User: The target is a bacterial hydrogenase formation chaperone of the HypC/HybG/HupF family: MCLAIPGRLVEVGEREAVVDLDGVRRSISTILLEEPPEVGDWVVIHVGFAITRLDVTEAETTLALLREALRENDTRSP
The starting design is an antibody Fv: VH: DVQLVEPGAELVQPGASVKMSCKASGYNITYYGMNWEKQRPGKGLEWIGNIEPDGSGINYDDKFKSKATLTIDTSSNTAYMQLSSLTSEDSAVYYCTRELAFDIDYWGQGTSVTVSS VL: DIVMTQSQKFMSTSVGDRVSITCKASQNVGLFLAWYQQKPGQSPKALIYLASYRYTGVPDRFTGSGSGTDFTLTISNVQSEDLADYFCLQLLQLPYTFGGGTKLEIK

Predicted complex (target, then binder):
Amino acid sequence: MCLAIPGRLVEVGEREAVVDLDGVRRSISTILLEEPPEVGDWVVIHVGFAITRLDVTEAETTLALLREALRENDTRSP
Amino acid sequence: DVQLVEPGAELVQPGASVKMSCKASGYNITYYGMNWEKQRPGKGLEWIGNIEPDGSGINYDDKFKSKATLTIDTSSNTAYMQLSSLTSEDSAVYYCTRELAFDIDYWGQGTSVTVSS
Amino acid sequence: DIVMTQSQKFMSTSVGDRVSITCKASQNVGLFLAWYQQKPGQSPKALIYLASYRYTGVPDRFTGSGSGTDFTLTISNVQSEDLADYFCLQLLQLPYTFGGGTKLEIK
């Protein structure tokens, strides 16, 4: 079961975007979002898709919680 | 601006190996998956394998697992496929393809491999 | 492996016609189905992703439909430049598998 992870959009195209996941970048599909996103938006990412938009405070809180969980469970690997 | 550039043709002898390149331009090769496909006349297209984004995994169709080896050189933004122990069955056009979220959106021009007898 | 079947190997039509090309999966692939066009002597070109979304630059006359196991590519108002091989691809699970293709001929 993959964890849904927040990321910040650093490039936006027609059906795709480049997301920054705490310094690591990859491309994701934005086709499931109800409205076109913009550079700087935070989104929830699941299996390569952006599935919803987050506000900045919510994204930062979620990332802080995730960092604590990953730090305590060092056995997580892709 | 996205392009996947492959060499046009390779003539090789049976039993040899060939290593073909797929140079990506217009994007960072580590942001997307890279797939490889084989096309023979009358046999259609077959998926060979892929490298997942960030090099997080390499997958092969079982029938190609001992035939093909996939690698990526991030410094040159280039993917490679090596085919070993070549036979006439390996004569085909080979494509590299870019994948975004379970979707293959760009195809290379293809490398035509001919294994001479 | 998921077997993708295009029962129509060849189709012949005239400019202005509507044609439908079918693709059937041996098991449920949801919406993870793409359509490609391959003109003679060229590499494949992406037409449709996620069963029904057109890539930028693909004419409106190309329409994808279906979900699960039964999928259709419809070409309305066929043009002479639509002479090509059309094939589907399932992208739900590895190994990814292609349909055998449908060659469209224009009279």
How does it sit on the target?

Model: The prediction finds no reliable placement for it, so this first baseline has no contacts to describe. Every structure and change in binding here is computed, not measured. Numbering runs sequentially along each chain, and antibody residues are marked heavy or light.

User: What happens with heavy Y to E at position 32, D to R at 54, L to F at 100 and D to Q at 103?

Model: The design underperforms in silico, and the baseline stays. These swaps alter charge or bulk in all three heavy loops, but neither design docks reliably enough to show why that hurts.

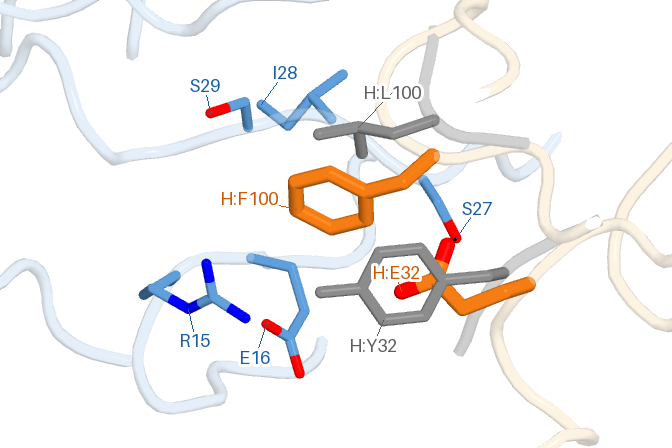
Heavy L to F at 100 and Y to E at 32 near target R15, E16 and S27 to S29, with the old binder overlaid on the new pose (old side chains gray, new orange, target blue). Dashes in these pictures mark polar contacts in a single prediction; some don't hold up in repeat predictions, and the text doesn't count them.

User: And heavy Y to Q at position 31 with F to S at 102?

Model: Predicted affinity is lower, so neither is kept. Two aromatic rings give way to smaller polar groups, and the placement remains too uncertain to interpret.

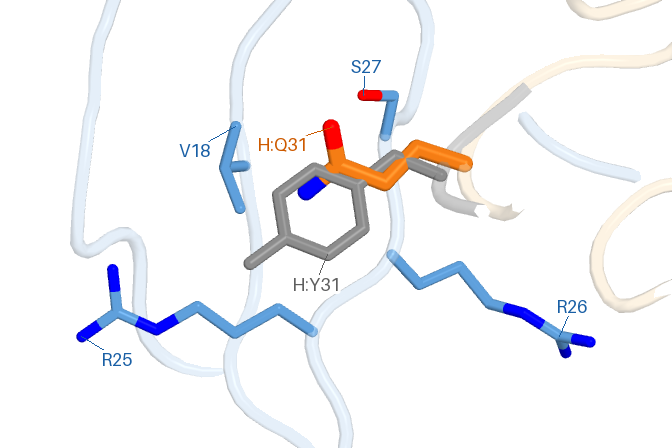
Heavy Y to Q at 31 beside target V18, R25, R26 and S27.

User: What about heavy P to W at position 53 with F to S at 102?

Model: The calculation rates it about level with the baseline, which stays. Adding a ring to CDR-H2 while removing one from CDR-H3 still yields no dependable pose.

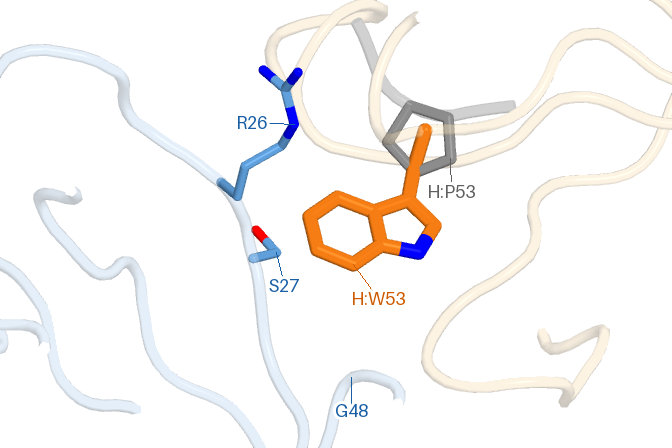
Heavy P to W at 53, with target R26, S27 and G48.

User: How about heavy Y to W at position 31, P to S at 53 and F to Q at 102, plus light G to L at 30?

Model: This design is disfavored by the calculation and set aside. Without a settled pose before or after, contacts cannot explain the result.

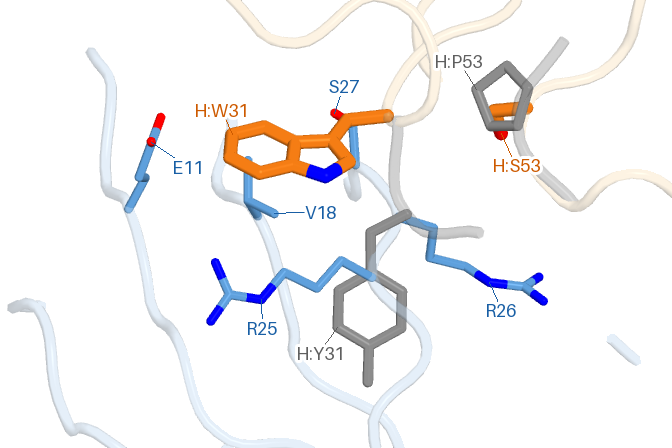
Heavy Y to W at 31 and P to S at 53, with target E11, V18 and R25 to S27.

User: What comes of heavy P to W at position 53, S to G at 56 and F to S at 102, plus light Y to Q at 55?

Model: It outperforms the start in silico and becomes the baseline. A credible pose emerges: heavy W53 rests against target V24 and R26, and light Q55 hydrogen-bonds to target R15. A broad indole suits both valine and arginine's long side chain. Heavy G56 and S102 make no lasting contact.

Heavy W53 and S102 give no gain by themselves, so heavy G56, light Q55 or both appear to make the difference in this combination.

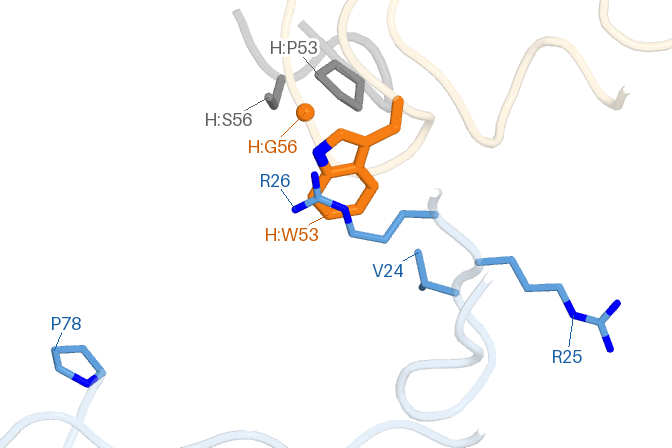
Heavy P to W at 53 and S to G at 56, with target V24 to R26 and P78.

User: What about heavy Y to H at position 32 and light Q to L at 55?

Model: Predicted affinity is essentially unchanged, and the baseline holds. Heavy Y32 lies against target S27 and hydrogen-bonds to target E16; histidine bonds to S27 instead. Light L55 cannot reproduce glutamine's bond to target R15, and heavy Y31 loses a backbone bond to target S27. New packing of heavy L100 against target S29 and heavy A101 against target G48 may offset those losses.

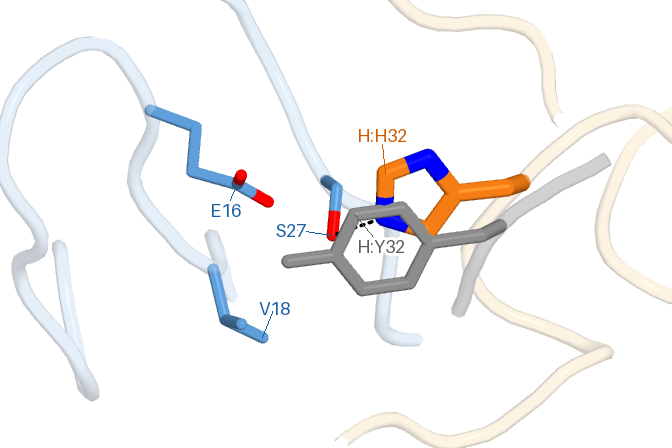
Heavy Y to H at 32 near target E16, V18 and S27.

User: And heavy Y to N at position 32 and D to G at 54, with light F to Q at 32?

Model: The calculation favors this design, and all three swaps carry forward. Heavy N32 trades tyrosine's bond to target E16 for one to target S27, a natural pairing of amide and serine. Heavy position 54 has no steady contact either way, and light 32 gives up a faint touch on target F49. Hydrogen bonds from the heavy Y31 backbone to target S27 and from light T56 to target E14 also go, so the contacts do not readily explain the gain.

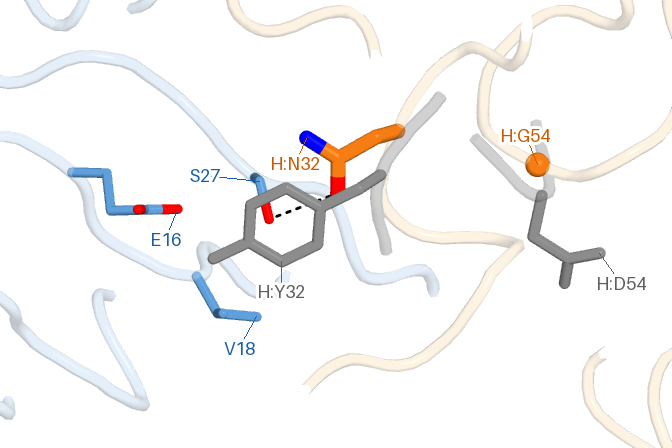
Heavy Y to N at 32 and D to G at 54, with target E16, V18 and S27.

User: How do heavy A to M at position 101 and S to Y at 102 fare?

Model: Predicted affinity is far lower, so both are dropped. In the baseline, heavy A101 sits against target F49 and heavy S102 just grazes it. With the swaps, no reliable pose remains. The larger side chains may crowd this close approach, though neither is tested alone.

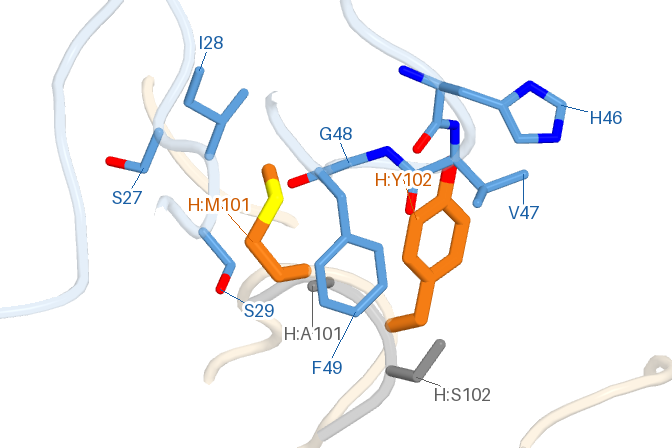
Heavy A to M at 101 and S to Y at 102, overlaid on the earlier pose near target S27 to S29 and H46 to F49.

User: What about heavy Y to A at position 31 and R to K at 98, with light L to E at 50?

Model: It underperforms badly in silico, and the baseline stays. Heavy Y31 normally covers target V18, R25 and R26 while pairing backbones with target S27. Heavy R98 forms a salt bridge with target E16, and light L50 leans on target F49. The new design has no trustworthy placement, and any swap could contribute: alanine removes the ring, lysine changes the charge's reach, and glutamate brings charge to a hydrophobic patch.

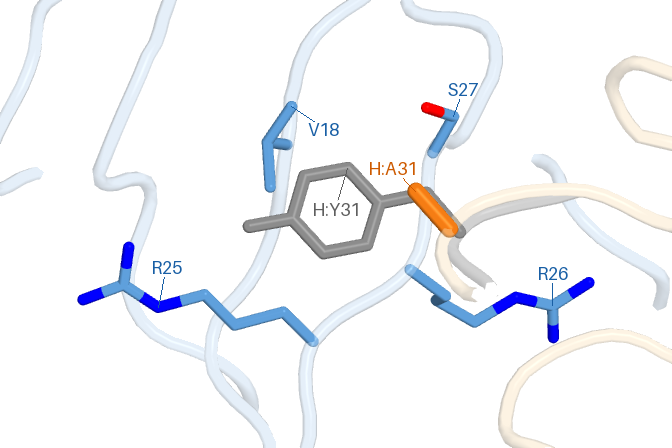
Heavy Y to A at 31, overlaid on the earlier pose beside target V18 and R25 to S27.

User: And heavy N to V at position 32, with light R to S at 54 and T to G at 56?

Model: The calculation strongly disfavors it, so nothing is kept. The pose becomes uncertain. Valine's side chain cannot make the hydrogen bond that heavy N32 offers target S27, which may matter. Light R54 and T56 only brush target R15, but replacing them could also unsettle their loop.

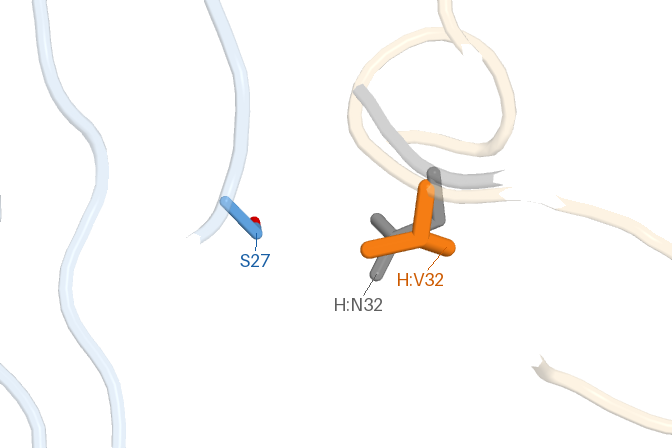
Heavy N to V at 32 beside target S27.

User: What follows from heavy G to D at position 55 and light Y to G at 49?

Model: Predicted affinity is higher, making this the baseline. Heavy position 55 has no stable contact before or after, and light 49, a framework position, loses its packing against target I31. Meanwhile, light L50 and Y53 gain contact with target L32, and heavy L100 with target S29. Removing the ring may let CDR-L2 settle onto the hydrophobic surface, although the two swaps are not separated.

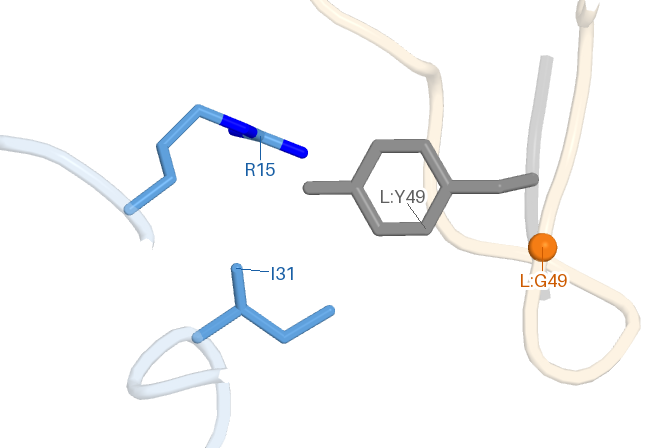
Light Y to G at 49, with target R15 and I31.

User: How about heavy L to F at position 100 and A to V at 101?

Model: This design underperforms by a wide margin in silico and is discarded. Heavy position 100 still meets target E16, S27, I28 and S29, and heavy 101 still meets target G48 and F49. However, light L50 and Y53 lose target L32, with Y53 now engaging target R15. Extra bulk may shift the antibody off the hydrophobic patch, at a cost that easing the repulsion between heavy D105 and target E16 apparently cannot repay.

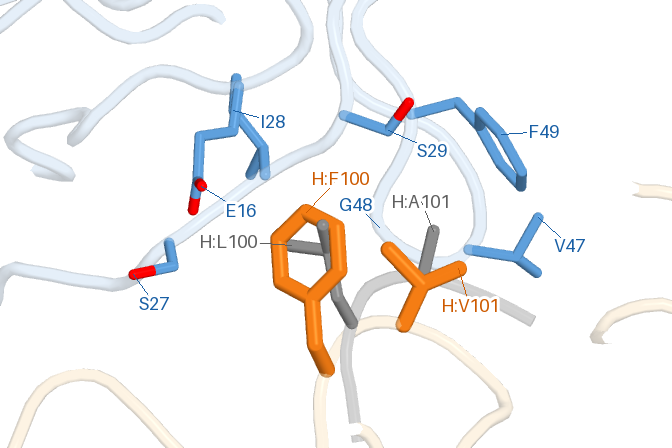
Heavy L to F at 100 and A to V at 101, with target E16, S27 to S29 and V47 to F49.

User: What about heavy T to K at position 30, G to S at 54 and A to G at 101, plus light Y to L at 53?

Model: Predicted affinity is much lower, leaving the baseline in place. Heavy A101 fits against target G48 and F49, whereas glycine only skims target V47 and G48. Heavy K30 loses a slight touch on target R25, heavy S54 grazes target V24 to R26, and heavy W53 comes off target V24. Light L53 retains contact with target I31 and L32. Thinner packing at heavy 101 and 53 is a plausible cause, but no swap is isolated.

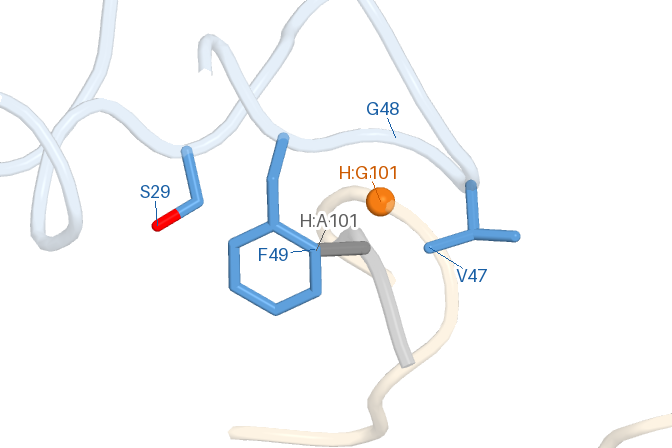
Heavy A to G at 101 near target S29 and V47 to F49.

User: And heavy I to M at position 104 with light L to W at 50?

Model: The pair is favored by the calculation and joins the baseline. Light W50 keeps leucine's contacts with target L32 and F49 and extends to target V47, which light Q32 now meets too. The larger ring probably covers this hydrophobic patch more fully. Heavy 104 makes no persistent contact in either form, though an indirect contribution is possible.

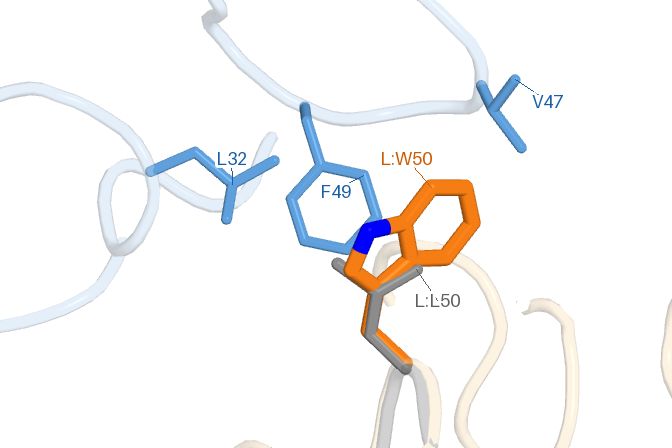
Light L to W at 50, with target L32, V47 and F49.

User: What happens with heavy W to S at position 53 and R to Y at 98?

Model: In silico it underperforms severely, and neither swap is kept. Serine is too small to replace heavy W53 across target V24 and R26, and tyrosine cannot form the salt bridge of heavy R98 with target E16. Either loss could explain why the antibody no longer finds a convincing pose.

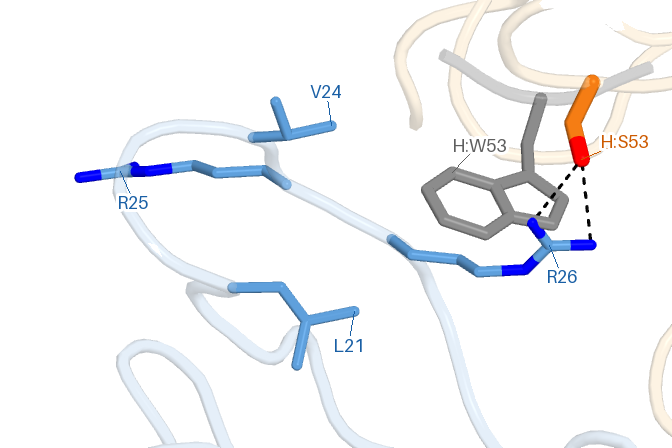
Heavy W to S at 53, with target L21 and V24 to R26.

User: Which design is best overall?

Model: The baseline that gains heavy M104 and light W50 has far higher predicted affinity than the start, with a moderately confident interface. It also carries heavy N32, W53, G54, D55, G56 and S102, and light Q32, G49 and Q55.

Its sequence is: VH: DVQLVEPGAELVQPGASVKMSCKASGYNITYNGMNWEKQRPGKGLEWIGNIEWGDGGINYDDKFKSKATLTIDTSSNTAYMQLSSLTSEDSAVYYCTRELASDMDYWGQGTSVTVSS VL: DIVMTQSQKFMSTSVGDRVSITCKASQNVGLQLAWYQQKPGQSPKALIGWASYRQTGVPDRFTGSGSGTDFTLTISNVQSEDLADYFCLQLLQLPYTFGGGTKLEIK

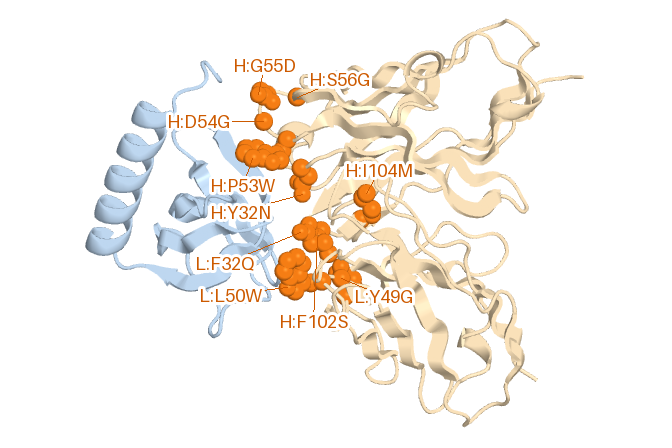
The whole final complex, with the target pale blue, the binder pale orange and side chains that differ from the start as orange spheres.

User: What does this target want from a binder?

Model: The predictions favor aromatics at heavy 31 and 53 over the target's strand residues V18 and V24 to R26, and a large hydrophobic ring at light 50 over target L32, V47 and F49. Light Y53 extends that cover to target I31. The favored polar partners are heavy N32 for target S27, heavy R98 for target E16, and light T56 and the light R54 backbone for target R15.

In CDR-H3, they favor modest sizes: leucine at heavy 100, alanine at 101 and serine at 102. They disfavor designs that enlarge these residues, shrink 101 to glycine, strip the rings at heavy 31 or 53, replace heavy R98, put valine at heavy 32 or bring charge to light 50. Because the swaps come in groups, each single-position preference remains an inference.